The target is a virulence factor domain-containing protein from Pseudomonadota.

Target sequence, possibly a single domain of the protein: MAALTIVSWRGIPAQVIVKQGRKSAKVLLSPRFQHAIDRAAMRAGKGGSEAYMADWQRGAPRECGDDLQAEAEAEAARIEARFDDEALKRLVRQKGLACPA

Starting nanobody binder, numbered sequentially rather than by an antibody scheme: QVQLQESGGGLVQPGGSLRLSCAASGFTFRLELMYWVRQAPEKGLEWVSTIGWYGETKYYKDSVKGRFTVSRDNAKNTLYLQMNSLKPEDAAQYYCAKTDFEDESAGFTASGIGYRGQGTQVTVSS

Computed backbone of the complex, before any changes:
């Protein structure tokens, strides 16, 4: 039984990781996600200091199937579909926070 | 086994330039967020620059912005730091480092536990 984790900068996803014991698979999301993270970090005033690094987070792991690469690719595809360009623009305006406080 | 080996340090006059390299092995380099840290005498580790997986997103400490350029060559598993207009305050041991998002014990900051090399010395003197 494997565990799937999404790595995000605040609310903006960047990478899907699936682990089982010592084995893992990683899938990066497309560059538009990294570009959105960059813009959100600039809006948050974090582009010139180590504070940007502190906002990286691992989501809660969830169980998934044993084909690690396939599980990671499937989740990455779901994230790509779910976060269209308008969703990313909204997250950038919110400084990467998924739910404005 | 993760290995990071820095090179390219040396003695340079103020205003000079150096290009640091970091050869990586033992992991899939293109999948890792990479960064440079430095340590001057009597100081802790200080973050210098971070570069994203695709080599496009680059962050710099304010004091080096405009003078330093980070880059990566994912085909050669190599991280670079081009340092121009060097100042005495840039003198330090420079380390390349990576995060490990898989390892729950690994830190996300320069001062956290993580993978880094042995370092390369940069000395700036007139």
């Amino acid at each position: 039984m494997a565990a799937l984790t999404i790595v995000s900068w605040r609310g903006i996803p960047a990478q899907v990781i699936v682990k089982q014991g010592r084995k893992s698979a990683k899938v990066l999301l497309s560059p538009r996600f990294q570009h959105a993270i960059d813009r959100a970090a600039m809006r948050a005033g974090k582009g010139g200091s180590e504070a940007y690094m502190a906002d990286w987070q691992r989501g809660a792991p969830r169980e998934c199937g044993d084909d690690l690469q396939a599980e990671a690719e499937a989740e990455a595809a779901r994230i790509e579909a779910r976060f269209d360009d308008e969703a990313l623009k909204r997250l950038v305006r919110q400084k990467g926070l998924a739910c404005p406080a | 086994q993760v290995q990071l080996q820095e090179s390219g340090g040396g003695l340079v006059q103020p205003g000079g330039s150096l290009r640091l390299s970091c050869a990586a092995s033992g992991f899939t380099f293109r999948l890792e967020l990479m960064y440079w840290v430095r340590q001057a005498p009597e100081k802790g580790l200080e973050w210098v620059s971070t570069i994203g997986w695709y080599g496009e997103t680059k962050y710099y400490k304010d004091s080096v912005k405009g003078r330093f350029t980070v880059s990566r060559d994912n085909a050669k598993n190599t991280l670079y730091l081009q340092m121009n207009s060097l100042k005495p305050e840039d003198a330090a041991q420079y380390y390349c480092a990576k995060t490990d998002f898989e390892d729950e014990s690994a830190g996300f900051t320069a001062s956290g536990i993580g993978y880094r090399g042995q370092g390369t010395q940069v000395t700036v003197s007139s």

All structures and binding outcomes described here are computed predictions, and none is a measurement.

## Mutant 1

The binder's CDR3 receives p.Asp103Asn, p.Glu104Ser and p.Ser105Asn, and computed binding goes up relative to the starting nanobody. Asn103 hydrogen-bonds to target Lys19, while the backbone hydrogen bond to target Arg58 passes from binder position 103 to Ser104. Asn105 only grazes that arginine. The neutral side chains may let the loop settle better against the target's strands, although their individual effects are unresolved. All three enter the parent sequence, the best design so far, on which each new mutant is built and judged.

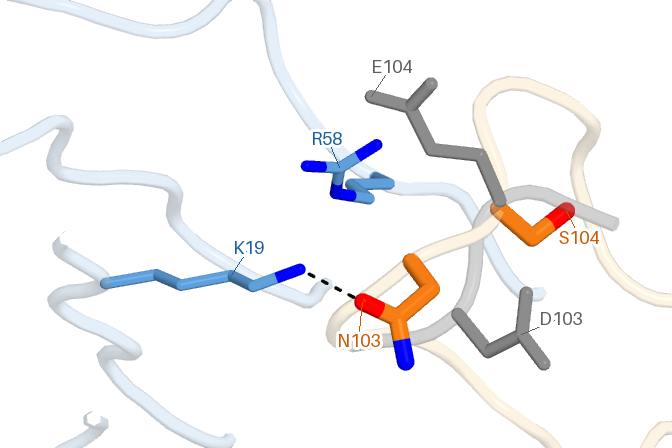
Binder p.Asp103Asn and p.Glu104Ser near target Lys19 and Arg58, with old side chains gray, new ones orange and target residues blue. These views use one predicted model apiece and draw its polar contacts as dashes; the text follows the consensus of the predictions, so the two can differ.

## Mutant 2

With p.Glu102Val and p.Ser104Asp in CDR3, the nanobody is predicted to bind more weakly. Binder Glu102 forms a salt bridge with target Lys26 and a hydrogen bond with target Ser24. Valine rests against target Ile17 and Lys19 but can make neither polar interaction. Since Asp104 preserves the backbone bond to target Arg58, losing the glutamate is the likelier cause.

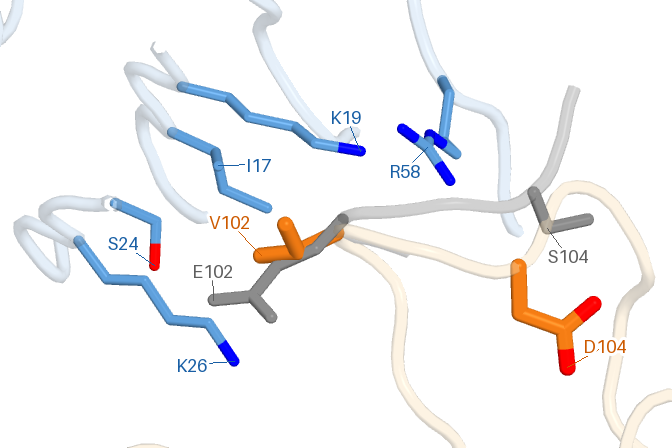
Binder p.Glu102Val and p.Ser104Asp with target Ile17, Lys19, Ser24, Lys26 and Arg58.

## Mutant 3

The CDR3 pair p.Glu102Gly and p.Gly107Ser is computed to be unfavorable. Gly102 makes a backbone hydrogen bond to target Lys19 but gives up the glutamate's contacts with target Ile17, Ser24 and Lys26. Binder position 107, formerly just within reach of target Trp56, has no lasting partner as serine. The missing acidic side chain is again a plausible explanation.

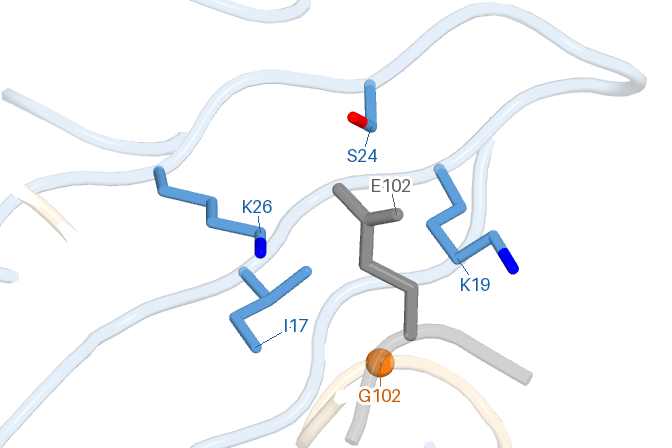
Binder p.Glu102Gly with target Ile17, Lys19, Ser24 and Lys26.

## Mutant 4

Introducing p.Glu32Arg and p.Leu33Tyr into CDR1 sends computed binding sharply down. In the parent sequence, Glu32 pairs with the charge of target Lys26, and Leu33 lies against target Trp56. The mutant cannot be placed reliably on the target, so its contacts are unknown. Arginine may repel the lysine, and tyrosine may be too bulky beside the tryptophan.

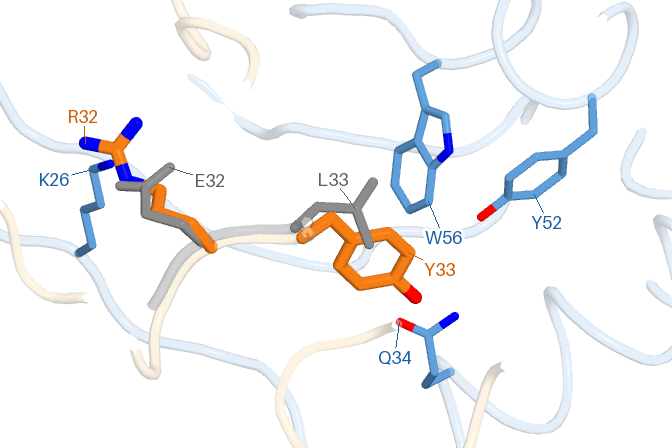
Binder p.Leu33Tyr and p.Glu32Arg, superimposed on the parent's pose, with target Lys26, Gln34, Tyr52 and Trp56.

## Mutant 5

Together, p.Leu31Phe and p.Leu33Asp in CDR1 are predicted to be severely damaging. Phe31 reproduces the leucine's backbone bond to target Gln15 and its packing against target Lys26 and Leu28. Asp33 leaves target Trp56 and instead hydrogen-bonds to target Tyr52, while binder Thr57 loses target Gln34. A charge in place of nonpolar packing at position 33 is probably the larger cost.

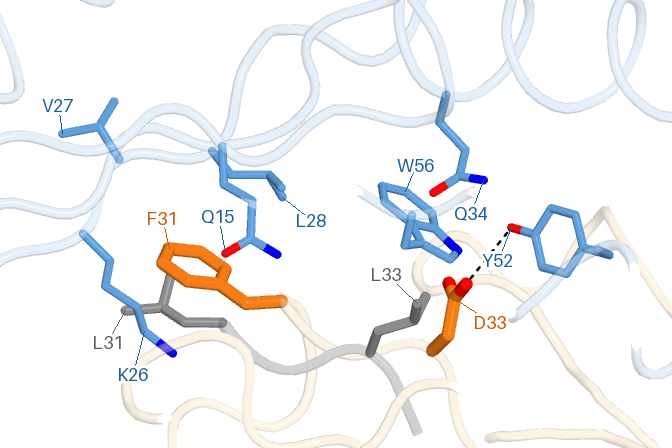
Binder p.Leu31Phe and p.Leu33Asp among target residues including Gln15, Lys26, Leu28, Tyr52 and Trp56.

## Mutant 6

A mutant carrying p.Leu33Phe in CDR1 and p.Trp53Leu in CDR2 is predicted to bind far more weakly. Binder Trp53 ordinarily spans target Ala14, Leu28, Gln34 and Trp56, the last shared with binder Leu33. No dependable model of the new complex emerges. Leucine may cover too little of this broad patch, or phenylalanine may crowd it.

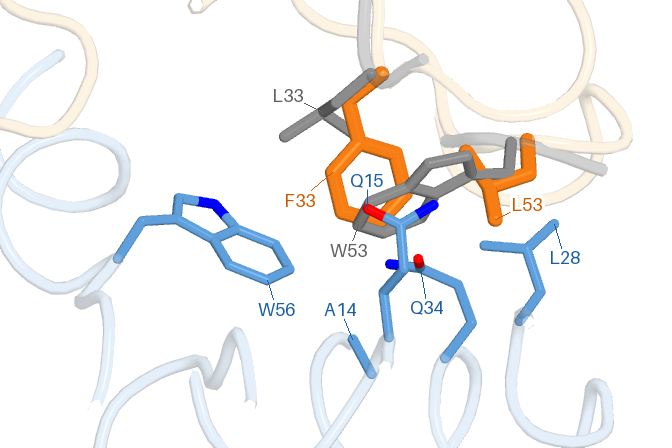
Binder p.Trp53Leu and p.Leu33Phe, overlaid on the parent's pose, with target Ala14, Gln15, Leu28, Gln34 and Trp56.

## Mutant 7

Combining p.Leu31Asn in CDR1 with p.Phe101Arg in CDR3 is computed to be highly unfavorable. In the parent sequence, Phe101 sits against target Val7 and Trp56, and Leu31 against target Lys26 and Leu28. The mutant's binding geometry is uncertain. Both replacements remove hydrophobic surface, and Arg101 could also bring a positive charge close to target Arg58.

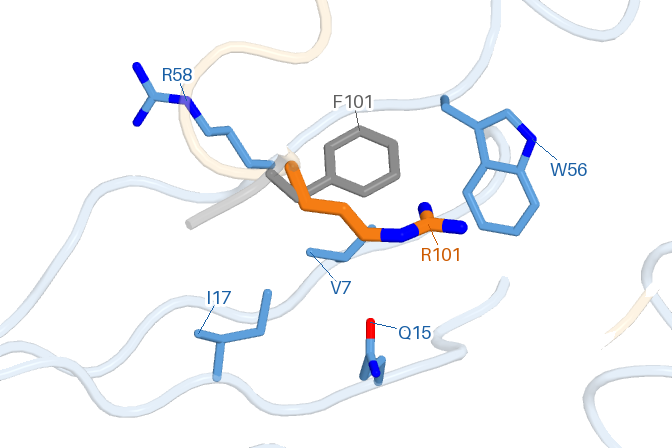
Binder p.Phe101Arg with target Val7, Gln15, Ile17, Trp56 and Arg58.

## Mutant 8

The CDR2 replacements p.Thr50Phe and p.Tyr54Phe are predicted to be advantageous. Where Thr50 touches target Tyr52, Phe50 also reaches the adjacent helical residue Met53. Phe54 loses the hydroxyl's bond to the backbone of target Leu29 but remains against target Leu28, Pro31 and Gln34. Broader nonpolar packing at position 50 may outweigh that loss, though neither replacement is tested alone. Both join the parent sequence.

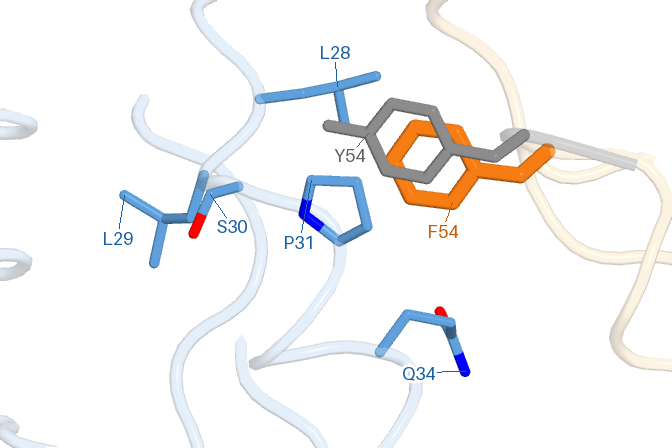
Binder p.Tyr54Phe with target Leu28, Leu29, Ser30, Pro31 and Gln34.

## Mutant 9

After p.Leu31Ala in CDR1 and p.Glu56Asp and p.Thr57Ser in CDR2, computed binding is essentially unchanged. Ala31 loses target Leu28 but retains the backbone bond to target Gln15. Asp56 still hydrogen-bonds to target His35, as does Ser57 to target Gln34 and Asp38. Shorter side chains seem adequate while these bonds persist. The replacements are not carried forward.

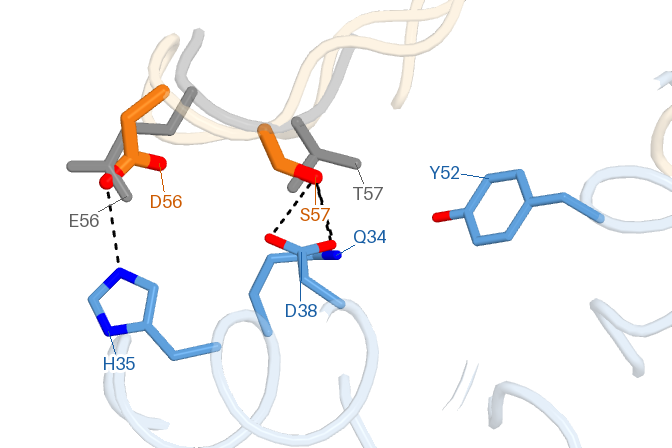
Binder p.Thr57Ser and p.Glu56Asp with target Gln34, His35, Asp38 and Tyr52.

## Mutant 10

With p.Leu33Met in CDR1 and p.Ala106Ser in CDR3, the nanobody is predicted to bind more tightly. Met33, like leucine, lies against target Trp56, which Ser106 now brushes as well. Binder Phe101 additionally reaches target Gln57. Flexible, unbranched methionine may fit the tryptophan better, but such small contact changes do not settle the cause. The parent sequence takes both replacements.

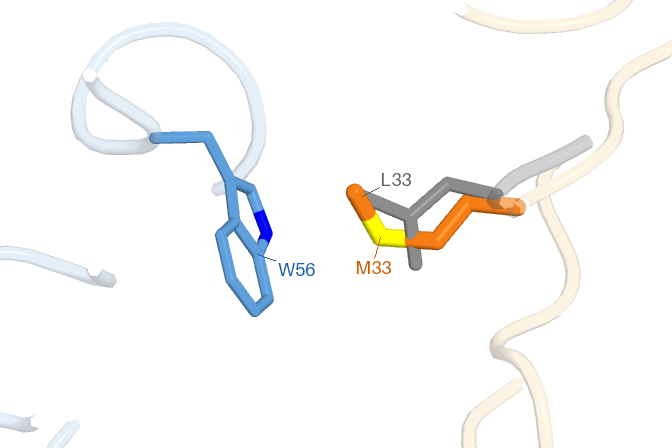
Binder p.Leu33Met beside target Trp56.

## Mutant 11

In CDR2, p.Thr57Ile and p.Tyr59Leu drive computed binding steeply down. Ile57 touches target Asp38 and Tyr52 but lacks the hydroxyl that lets threonine bond to target Gln34 and Asp38. Leu59 trades target Gly47 for Met53, which binder Phe50 no longer contacts. Covering an aspartate without offering a polar partner is probably costly, and losing the aromatic ring may add to the penalty.

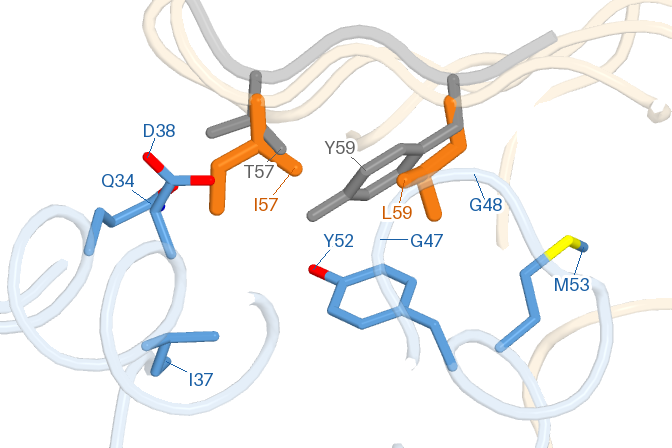
Binder p.Tyr59Leu and p.Thr57Ile among target residues including Gln34, Asp38, Gly47, Tyr52 and Met53.

## Mutant 12

The CDR3 combination p.Asn105Ser, p.Ser106Leu and p.Phe108Tyr is predicted to be damaging. Ser105 lacks the asparagine's hydrogen bond to target Arg58, and Leu106 finds no stable partner. Tyr108 stays on target Met53 but loses target Trp56. Reduced packing around that tryptophan could explain the result, although any of the three may contribute.

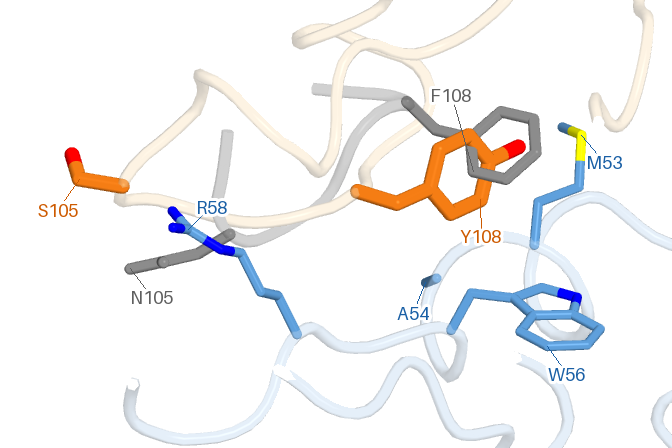
Binder p.Phe108Tyr and p.Asn105Ser with target Met53, Ala54, Trp56 and Arg58.

## Mutant 13

Restoring the starting CDR3 residues through p.Asn103Asp, p.Ser104Glu and p.Asn105Ser is computed to be strongly unfavorable. The hydrogen bonds from Asn103 to target Lys19 and from Asn105 to target Arg58 disappear, although Asp103 regains its backbone bond to that arginine. Glu104 remains peripheral. As in mutant 1, the neutral trio is preferred, which suggests that acids gain little merely from lying near basic target residues.

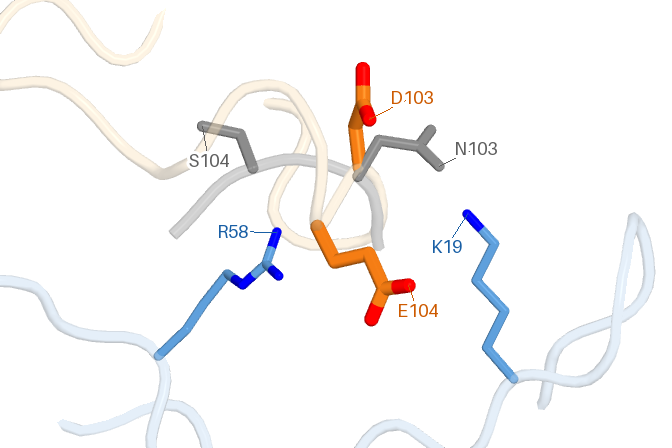
Binder p.Asn103Asp and p.Ser104Glu with target Lys19 and Arg58.

## Mutant 14

The neighboring CDR3 replacements p.Ser104Gln and p.Asn105Glu are predicted to be tolerated, with no clear gain or loss. Gln104, like serine, only skims target Arg58, and Glu105 bonds to that residue backbone to backbone. These positions appear permissive, pointing indirectly to position 103 as the sensitive one in mutant 13. The parent sequence stays as it is.

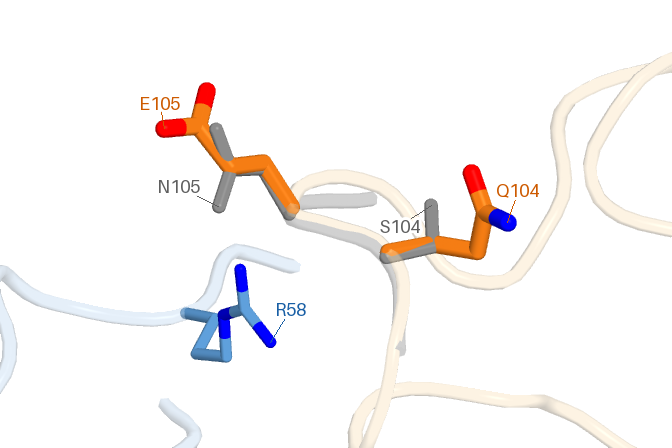
Binder p.Asn105Glu and p.Ser104Gln beside target Arg58.

## Mutant 15

When p.Leu31Gln in CDR1 accompanies p.Asn103Arg in CDR3, computed binding goes down. Gln31 keeps the leucine's contacts and adds a hydrogen bond to the backbone of target Lys26. Arg103 loses the bond to target Lys19 and makes only glancing contact with it and target Arg58. A long, positive side chain is probably ill suited to these basic neighbors.

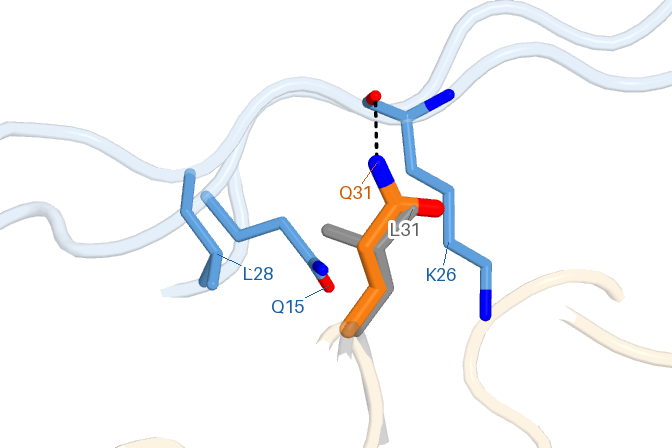
Binder p.Leu31Gln with target Gln15, Lys26 and Leu28.

## Mutant 16

A nanobody bearing p.Glu56Asp and p.Tyr59Phe in CDR2 is predicted to bind more weakly. Asp56 scarcely reaches target His35, and Phe59 keeps target Gly47 and Tyr52 but loses Gly48. Binder Thr57 also loses its hydrogen bond to target Gln34. Because Asp56 holds the histidine bond in the tolerated mutant 9, the missing tyrosine hydroxyl, or the combination, is the likelier cause.

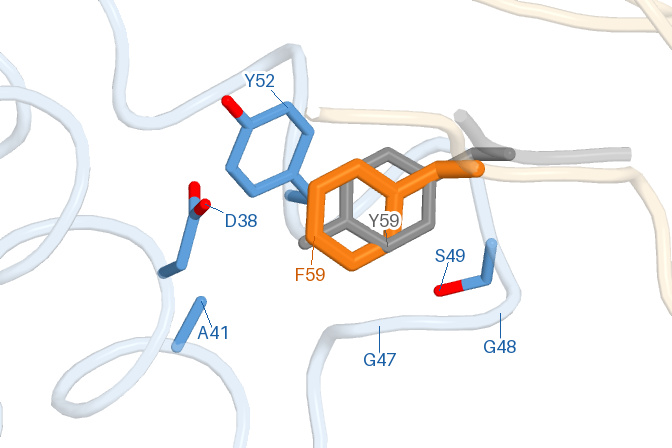
Binder p.Tyr59Phe with target Asp38, Ala41, Gly47, Gly48, Ser49 and Tyr52.

## Mutant 17

The set of p.Arg30Ile in CDR1 with p.Glu102His and p.Asn105Asp in CDR3 is predicted to be very damaging. Binder position 30 is marginal to the interface before and after. His102 forfeits the salt bridge to target Lys26 and the backbone bonds to target Lys19 and Arg58. Asp105 disengages, and binder Asn103 loses its hydrogen bond. Removing Glu102 may loosen this whole stretch, in keeping with the losses in mutants 2 and 3.

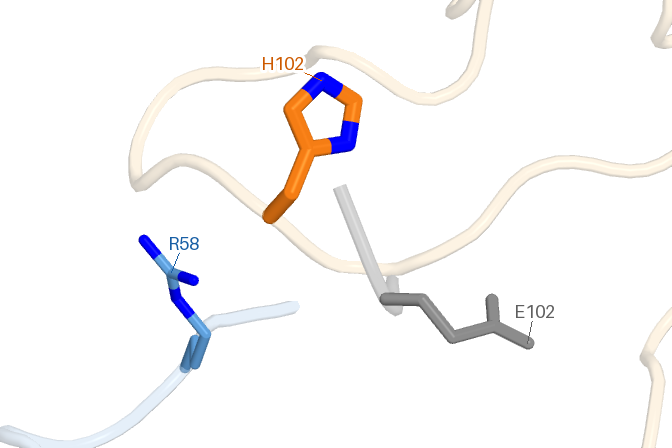
Binder p.Glu102His near target Arg58, with the parent binder superimposed on the mutant's pose.

## Final design and target preferences

The best design is mutant 10, which is predicted to bind far more tightly than the starting nanobody, with a confidently modelled interface. It carries p.Leu33Met, p.Thr50Phe, p.Tyr54Phe, p.Asp103Asn, p.Glu104Ser, p.Ser105Asn and p.Ala106Ser.

Final sequence: QVQLQESGGGLVQPGGSLRLSCAASGFTFRLEMMYWVRQAPEKGLEWVSFIGWFGETKYYKDSVKGRFTVSRDNAKNTLYLQMNSLKPEDAAQYYCAKTDFENSNSGFTASGIGYRGQGTQVTVSS

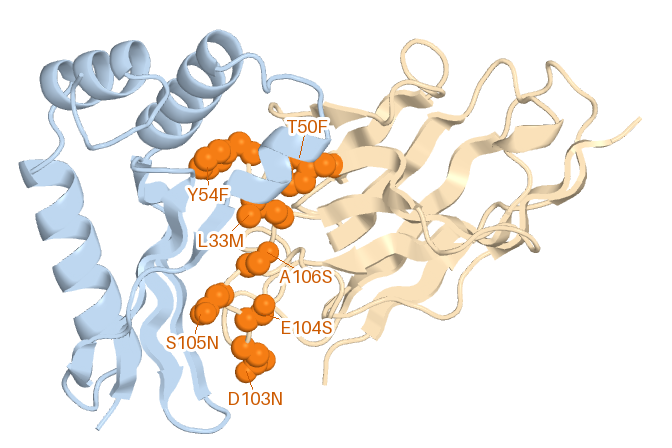
The whole final complex, with the target pale blue, the binder pale orange and side chains that differ from the start as orange spheres.

Every mutant combines replacements, so preferences at single positions are inferences. The predictions favor a hydrophobic center in which binder Met33, Trp53, Phe101 and Phe108 surround target Trp56. Beside it, they favor aromatic side chains: binder Phe50 against target Tyr52 and Met53, Phe54 against target Leu28 and Pro31, and Tyr59 along the target's Gly47 and Gly48 loop.

Around this center, they favor specific polar partners. Acidic binder residues 32 and 102 meet target Lys26, and neutral Asn103 meets target Lys19. A small hydroxyl-bearing residue at binder position 57 suits target Gln34 and Asp38, as an acid at 56 suits target His35. Binder positions 31, 104 and 105 accept some variation.

The predictions disfavor removing binder Glu102, placing arginine at 32, 101 or 103 near the target's basic residues, and putting a charged or aromatic side chain at 33. They likewise weigh against giving up the binder's rings at 53, 59 and 101, or its hydroxyls at 57 and 59.